# Mutating a nanobody against a Neisseriaceae cytoplasmic protein

The target is a cytoplasmic protein from Neisseriaceae, or possibly one domain of it: MPNRFQVASSSGNKMTNLSTDEALGAAAIAAHQFSFKNKAYLLPPQRCGCFSCLAIFRSTELEEGDFVPEDDGQFTACCPYCGIDSVIGENCGYAITPELLAAMQDYWF

The starting binder is a nanobody (VHH): QVQLQESGGGLVQAGGSLRLSCAASGSIFSKYKMGWYRQAPGKEREFVAGITRGGYTIYADSVKGRFTISRDNDTVYLQMNSLKPEDTAVYYCAAVLSSSWDRGDRNAYWGQGTQVTVSS

The predicted pose of the binder on its target:
Amino acid sequence: MPNRFQVASSSGNKMTNLSTDEALGAAAIAAHQFSFKNKAYLLPPQRCGCFSCLAIFRSTELEEGDFVPEDDGQFTACCPYCGIDSVIGENCGYAITPELLAAMQDYWF
Amino acid sequence: QVQLQESGGGLVQAGGSLRLSCAASGSIFSKYKMGWYRQAPGKEREFVAGITRGGYTIYADSVKGRFTISRDNDTVYLQMNSLKPEDTAVYYCAAVLSSSWDRGDRNAYWGQGTQVTVSS
Repeated sequence: MPNRFQVASSSGNKMTNLSTDEALGAAAIAAHQFSFKNKAYLLPPQRCGCFSCLAIFRSTELEEGDFVPEDDGQFTACCPYCGIDSVIGENCGYAITPELLAAMQDYWF
Repeated sequence: QVQLQESGGGLVQAGGSLRLSCAASGSIFSKYKMGWYRQAPGKEREFVAGITRGGYTIYADSVKGRFTISRDNDTVYLQMNSLKPEDTAVYYCAAVLSSSWDRGDRNAYWGQGTQVTVSS
């Protein structure tokens, strides 16, 4: 059943359930930035997710071989299950939920 | 084996239209998101348009409103309207593995390219 959200409704109302799909979509787009050059922030133990294969796992499952170098000497994580550069961790500020990962999969894959 | 074949390029006057096609082997479109990229002489290859497995479309700002990407089960299309001389380039179809369209060059399978030339 589609949401009844209307464009240009009150932007200050954070209490409506009708804006939930917009918030999830916005998070799916914004969270992607944490899938790049992310080795340093993934080192602390944390919940991680892959938005390609939808696996949820602990950052401690990442091994040295799962990181690829970037041009500036930083490293990007690849999923230990599917190998794709689509890993985010909860320390980015987004809860790692099946819903967020599925929304990211839909938008980015 | 991933195999991509572009067609539909050619010479067209400014303001005209072309439709590019990219044929792929049977399972590719169910497995990979697909994109169109272009490379003008002396320039880096740039992203033009992309379509995800679920049908979301994304466009470079320079082509929004003029180009439309679409797909069926075995072909990806790029409808190019209101063509400008600056659209002149070799256009490439890609099956993209990376989570970003900008990183497609390192994690993509590429077609051979088709030339599009827009005369003023």

The target's site includes helical His32, Asp106, Tyr107 and Trp108, Glu70 on a strand, and Phe36, Phe51, Asp85 and Phe109 in loops. The binder meets it with three loops, CDR1 to CDR3. Numbering is sequential along each chain, not by an antibody scheme.

Every structure here is predicted, and every verdict on binding is computed from those structures rather than measured. Each trial mutates the reference, the best design so far.

## Trial 1: Ser100→Ala and Arg103→Asn

In CDR3, binder Ser100 grazes target His32. Binder Arg103 hydrogen-bonds to that histidine, rests against target Phe36 and forms a salt bridge with Asp85. Are alanine and asparagine likely to strengthen binding?

Prediction: No, they probably weaken it, so the reference stays.

Ala100 still grazes the histidine, Asn103 only brushes target Asp85, and binder Ser99 loses a hydrogen bond to that aspartate. The missing charge pair may contribute.

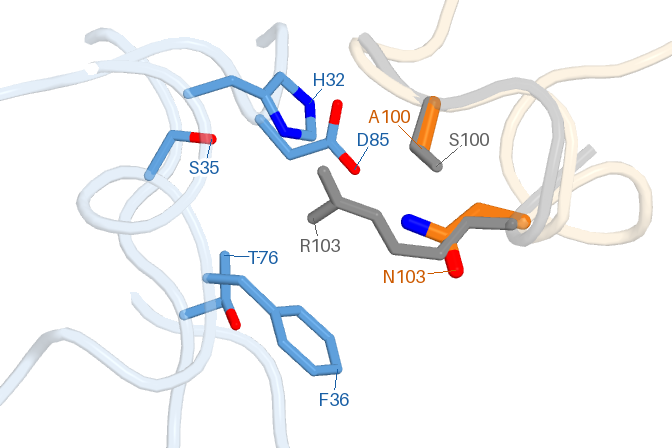
Arg103→Asn and Ser100→Ala, with old side chains gray, new ones orange, and target His32, Phe36 and Asp85 blue. Here and below, any dashes link polar atoms that lie close in one sampled model; the text goes by what most predictions agree on, which may be fewer bonds.

## Trial 2: Lys33→Gly and Thr52→Ile

Binder Lys33 (CDR1) and Thr52 (CDR2) hydrogen-bond to the target backbone at Trp108 and Asp106 respectively, and both lean on its Phe109. Do glycine and isoleucine make a weaker binder?

Prediction: Yes, a far weaker one. Neither is kept.

No reliable pose emerges, so the cause is uncertain, though neither new residue can supply those side-chain hydrogen bonds.

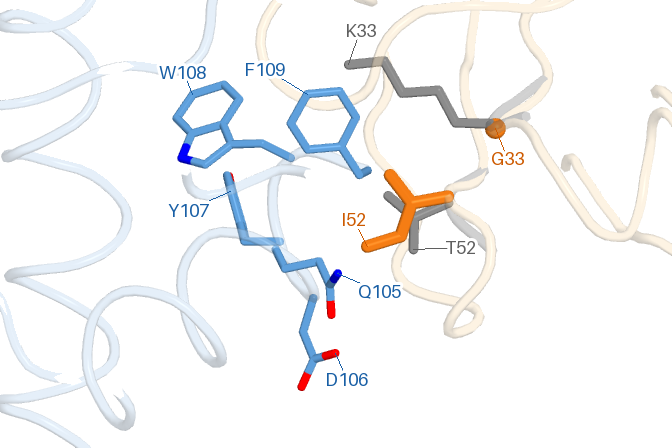
Thr52→Ile and Lys33→Gly overlaid on the earlier pose, near target Asp106, Trp108 and Phe109.

## Trial 3: Arg103→Leu and Arg106→Pro

Both CDR3 arginines pair with target Asp85. Arg103 also touches target His32 and Phe36, while Arg106 pairs with target Glu70. With leucine and proline, does the binder attach better?

Prediction: No, it attaches less well. The reference stands.

The pose shifts and neither replacement holds a contact, although binder Leu97 settles against target Ile84. The acidic patch probably misses its positive partners, and proline may distort the loop.

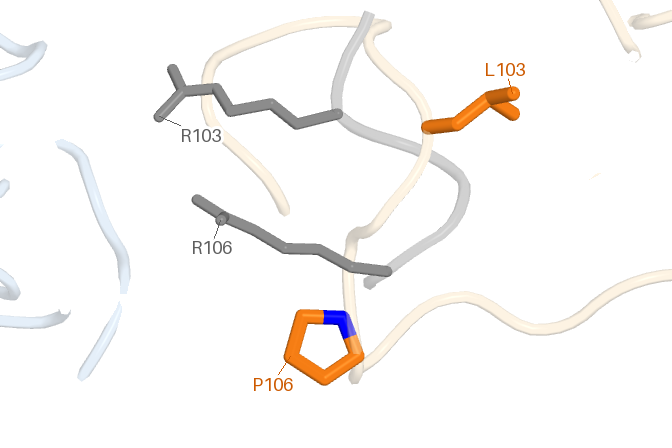
Arg103→Leu and Arg106→Pro, with the old binder overlaid on the new pose and no target residue close enough to draw.

## Trial 4: Ser98→Gly and Ser100→Ile

In CDR3, binder Ser98 hydrogen-bonds to target Asp85, and Ser100 skims target His32. Are glycine and isoleucine likely to tighten binding?

Prediction: No, they probably weaken it greatly, and both are dropped.

Ile100 reaches target Phe36, but Gly98 loses the hydrogen bond, and binder Ser99 also gives up bonds to target Asp85. A looser loop may outweigh the gains, which include a salt bridge from binder Arg103 to target Glu70.

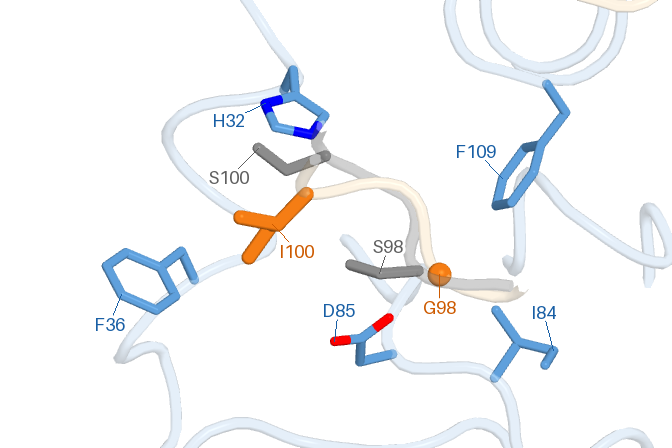
Ser98→Gly and Ser100→Ile near target His32, Phe36 and Asp85.

## Trial 5: Leu97→Asp and Ser99→Tyr

In CDR3, binder Leu97 brushes target Ile84 and Phe109. Binder Ser99 nestles against target Phe51, Ser86 and Phe109, hydrogen-bonding to His32 and Asp85. Would you expect a weaker binder with aspartate and tyrosine?

Prediction: Yes, much weaker. The reference is unchanged.

The binder cannot be placed with confidence. Tyrosine may overfill the serine's niche, and aspartate may be repelled by target Asp85.

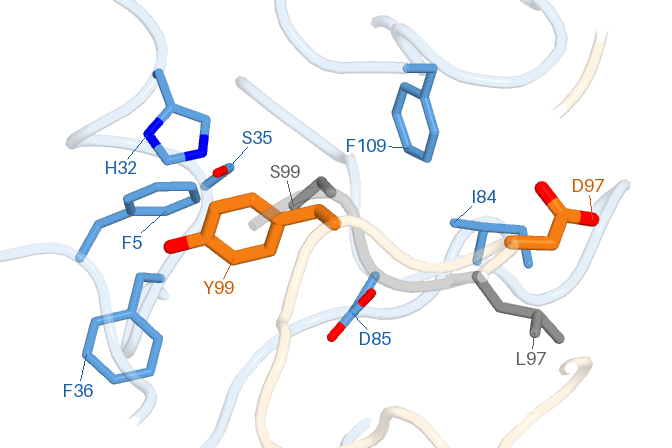
Ser99→Tyr and Leu97→Asp near target His32, Ile84, Asp85 and Phe109.

## Trial 6: Ser99→Ala and Asn107→Ser

Binder Ser99 bonds to target Asp85 through both hydroxyl and backbone, while Asn107, also in CDR3, has no lasting contact. Do alanine and serine help the binder attach?

Prediction: No, it attaches about as before. The reference stays.

Ala99 keeps the packing and its backbone bonds to target His32 and Asp85, and binder Ser107 remains free. The hydroxyl at 99 appears dispensable in this pose.

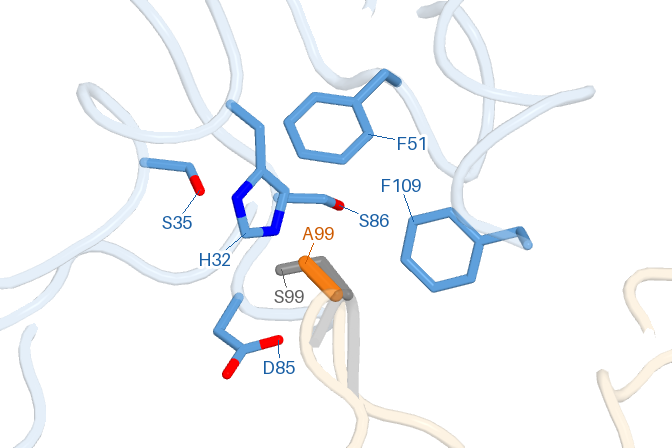
Ser99→Ala among target His32, Phe51, Asp85 and Phe109.

## Trial 7: Arg53→Trp and Tyr56→Arg

In CDR2, binder Arg53 lies against target Phe109, their backbones hydrogen-bonded, and binder Tyr56 covers target Asp106 and Tyr107. Are tryptophan and arginine likely to strengthen binding?

Prediction: No, they probably weaken it. Neither carries forward.

Trp53 keeps the backbone bond but loses the packing. Arg56 touches target Tyr107 and bonds to its backbone, but leaves Asp106. Poorer fit at either position could explain the loss.

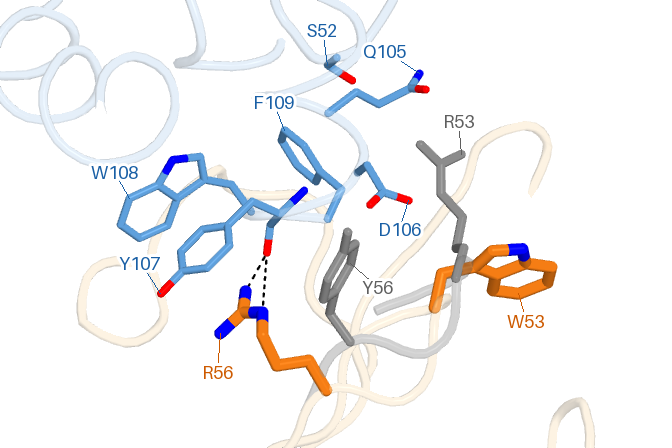
Tyr56→Arg and Arg53→Trp beside target Asp106, Tyr107 and Phe109.

## Trial 8: Ile28→Val and Ser99→Ala

Binder Ile28 in CDR1 makes no consistent contact, and Ser99 occupies its niche by target Phe51 and Phe109. Do valine and alanine make this a weaker binder?

Prediction: Not weaker, just about equivalent. The reference holds.

Val28 stays out of contact, Ala99 again preserves its backbone bonds, and binder Leu97 meets target Ile84. Small size seems to be what position 99 needs.

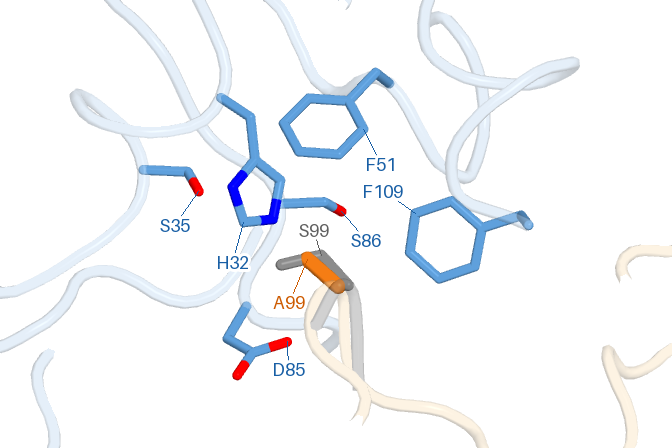
Ser99→Ala beside target Phe51, Asp85, Ser86 and Phe109.

## Trial 9: Ile58→Ala and Ser100→Phe

Binder Ile58 (CDR2) only grazes target Tyr107, as binder Ser100 (CDR3) does target His32. With alanine and phenylalanine, does the binder attach better?

Prediction: Yes, it attaches better. This becomes the reference.

Ala58 makes no regular contact, while Phe100 lies against target His32 and Phe36. The pose shifts: binder Arg103 gains a salt bridge to target Glu70, and binder Ser99 trades its backbone bonds for a side-chain bond to target His32. Packing among aromatic rings plausibly helps, though neither mutation is tested alone.

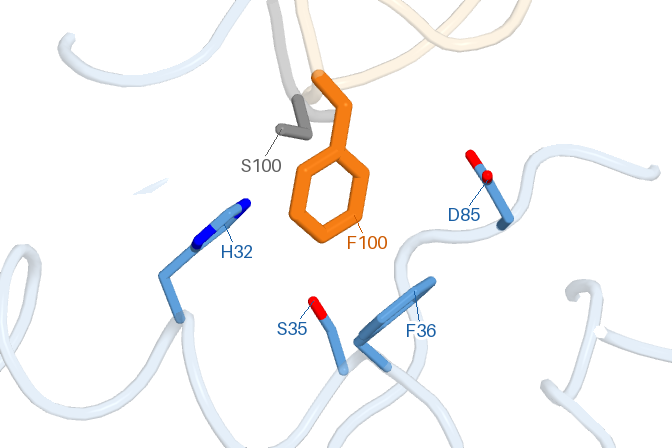
Ser100→Phe near target His32 and Phe36.

## Trial 10: Ser98→Asp and Ser99→Leu

In CDR3, binder Ser98 bonds to target Asp85, while Ser99 bonds to target His32 and touches Phe51 and Phe109. Are aspartate and leucine likely to improve binding?

Prediction: No, they probably weaken it severely. Both are discarded.

There is no dependable pose to inspect. Aspartate would put like charges together, and leucine may be too bulky where serine and alanine fit.

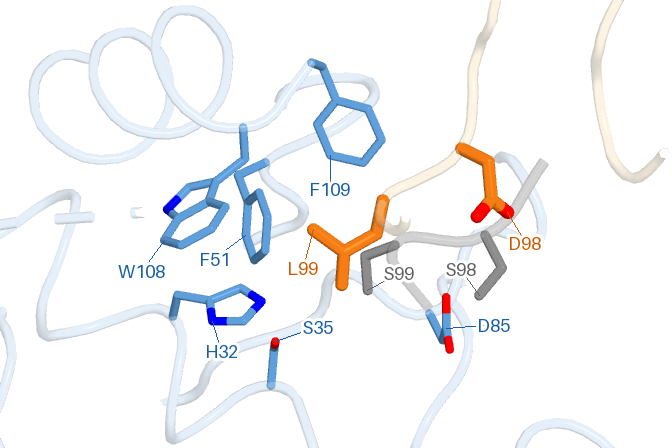
Ser99→Leu and Ser98→Asp near target His32, Phe51, Asp85 and Phe109.

## Trial 11: Arg53→Leu and Ser98→Glu

Binder Arg53 (CDR2) holds target Phe109 and now also bonds to Gln105. Binder Ser98 (CDR3) bonds to target Asp85. Would leucine and glutamate give a weaker binder?

Prediction: Yes, far weaker. The reference remains.

The pose is again uncertain. Repulsion from target Asp85 would fit both acidic replacements at 98, but losing the arginine may also matter.

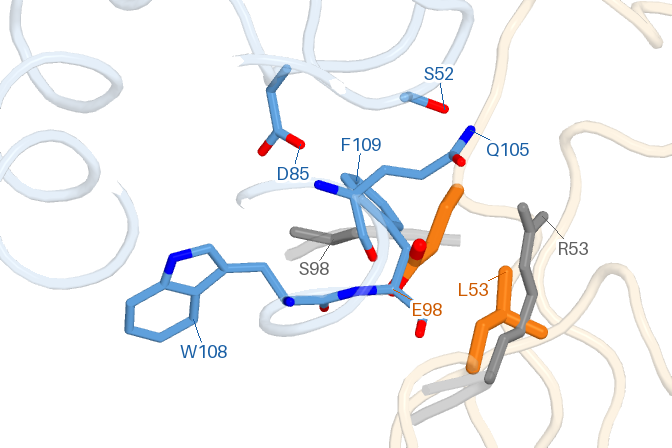
Arg53→Leu and Ser98→Glu overlaid on the earlier pose, near target Asp85, Gln105 and Phe109.

## Trial 12: Gly54→Lys and Asn107→Tyr

Binder Gly54 (CDR2) skims target Asp106 and Phe109, and binder Asn107 (CDR3) has no stable partner. Can you say whether lysine and tyrosine make the binder attach better?

Prediction: Yes, it attaches better. Both join the reference.

Lys54 rests on target Asp106, binder Tyr107 on target Asp85, and binder Leu97 on target Ile84. The broader contact seems to outweigh binder Thr52 losing its hydrogen bond and its packing with target Tyr107.

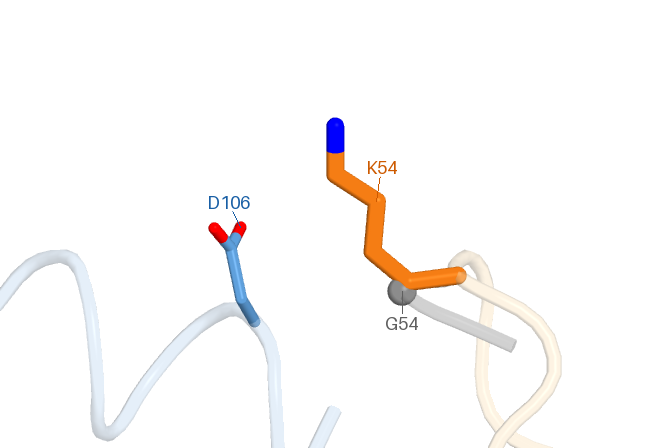
Gly54→Lys beside target Asp106.

## Trial 13: Phe100→Thr and Tyr107→Gln

In CDR3, binder Phe100 covers target His32 and Phe36, and binder Tyr107 lies against target Asp85. Are threonine and glutamine likely to strengthen binding?

Prediction: No, they probably weaken it greatly. The rings stay.

The pose shifts, Thr100 merely brushes target His32, and Gln107 bonds to the backbone of target Gly83. Binder Ser99 regains its backbone bonds, but these apparently cannot replace the aromatic packing.

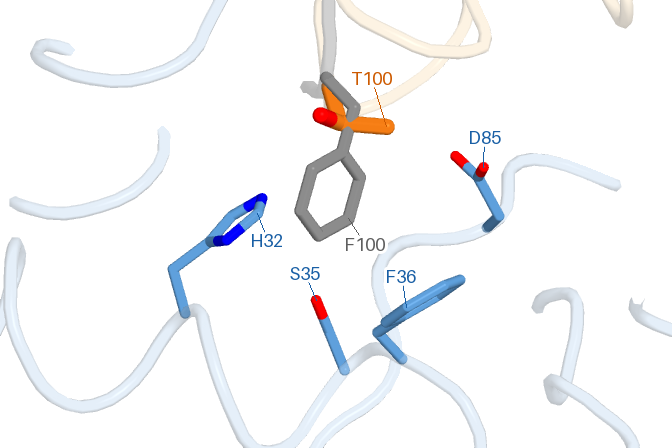
Phe100→Thr near target His32 and Phe36.

## Trial 14: Lys54→Arg and Tyr56→Ala

In CDR2, binder Lys54 and Tyr56 both contact target Asp106, and the latter also meets target Tyr107. Is the binder weaker with arginine and alanine?

Prediction: Yes, it is weaker. Neither is adopted.

Arg54 adds a salt bridge to target Asp106, while Ala56 only grazes target Gln6, Val7 and Ser9. The lost ring probably costs more than the charge pair returns.

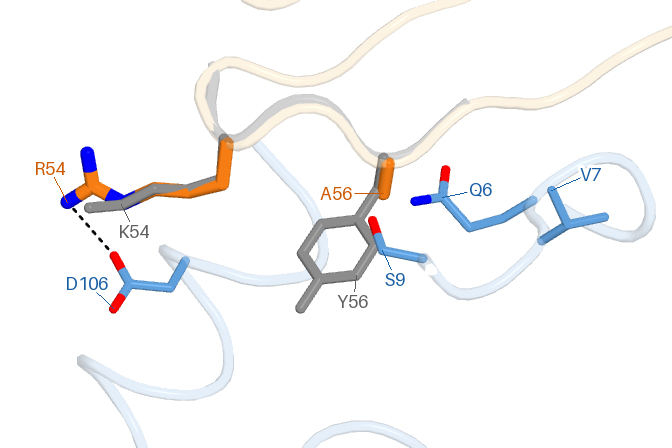
Tyr56→Ala and Lys54→Arg, with the old binder overlaid on the new pose, near target Gln6, Val7, Ser9 and Asp106.

## Trial 15: Arg53→Lys and Lys54→Asn

In CDR2, binder Arg53 leans on target Phe109 and bonds to its backbone, while Lys54 touches target Asp106. With lysine and asparagine, does the binder attach better than before?

Prediction: Yes, it attaches better, and becomes the reference.

Lys53 preserves both contacts, and Asn54 hydrogen-bonds to target Asp106. The shorter amide may suit that carboxylate, although either mutation could be responsible.

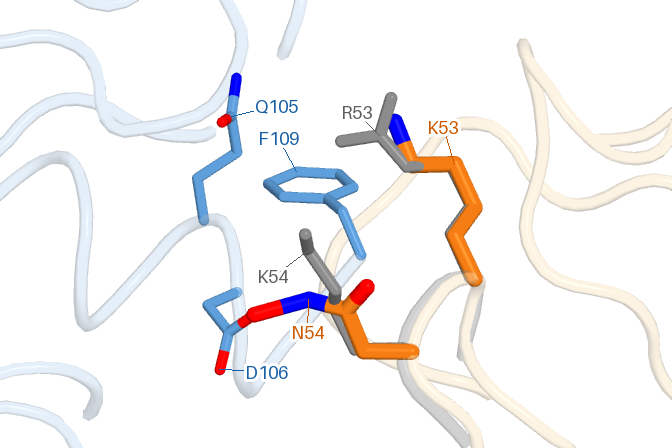
Arg53→Lys and Lys54→Asn beside target Gln105, Asp106 and Phe109.

## Trial 16: Asn54→Lys and Phe100→Ser

Binder Asn54 (CDR2) bonds to target Asp106, and Phe100 (CDR3) spans target His32 and Phe36. Are lysine and serine likely to strengthen binding?

Prediction: No, they probably weaken it sharply. The reference stands.

Lys54 trades the bond for packing, Ser100 scarcely reaches target His32, and binder Arg103 and Arg106 release target Glu70 and Val68 respectively. Since an earlier reference tolerates Lys54, the missing ring is the likelier cause.

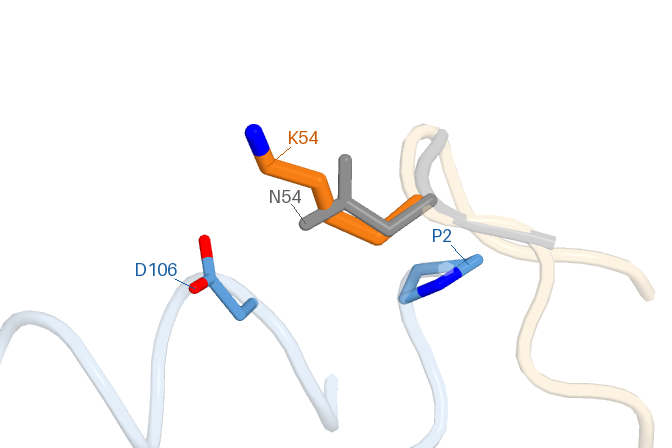
Asn54→Lys near target Pro2 and Asp106.

## What this target wants from a binder

The best design comes from trial 15 and is predicted to bind far better than the start: QVQLQESGGGLVQAGGSLRLSCAASGSIFSKYKMGWYRQAPGKEREFVAGITKNGYTAYADSVKGRFTISRDNDTVYLQMNSLKPEDTAVYYCAAVLSSFWDRGDRYAYWGQGTQVTVSS

It carries Arg53→Lys, Gly54→Asn, Ile58→Ala, Ser100→Phe and Asn107→Tyr, and its interface is modelled with confidence.

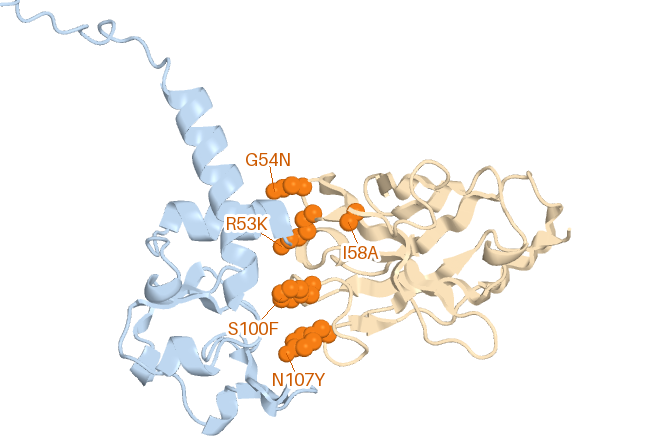
The final complex, target pale blue and binder pale orange, with side chains that differ from the start as orange spheres.

Because the mutations come in pairs, preferences at single positions are inferences. In CDR3, the predictions favor an aromatic ring at 100 against target His32 and Phe36, and serine at 98 and tyrosine at 107 beside target Asp85. They favor a small residue at 99, against target Phe51 and Phe109. They also favor keeping both arginines: binder Arg103 ends up paired with target Glu70 and Asp85, and binder Arg106 against target Val68.

Around the target's C-terminus, the predictions favor binder Lys33 bonding to the backbone of target Trp108, with threonine at 52 and lysine or arginine at 53 against target Phe109. A hydrogen-bonding amide at 54 and tyrosine at 56 suit target Asp106.

The predictions argue against acids or glycine at 98, bulk at 99, and removing the rings at 56 and 100. A new hydrogen bond or salt bridge does not reliably repay the loss of aromatic packing here.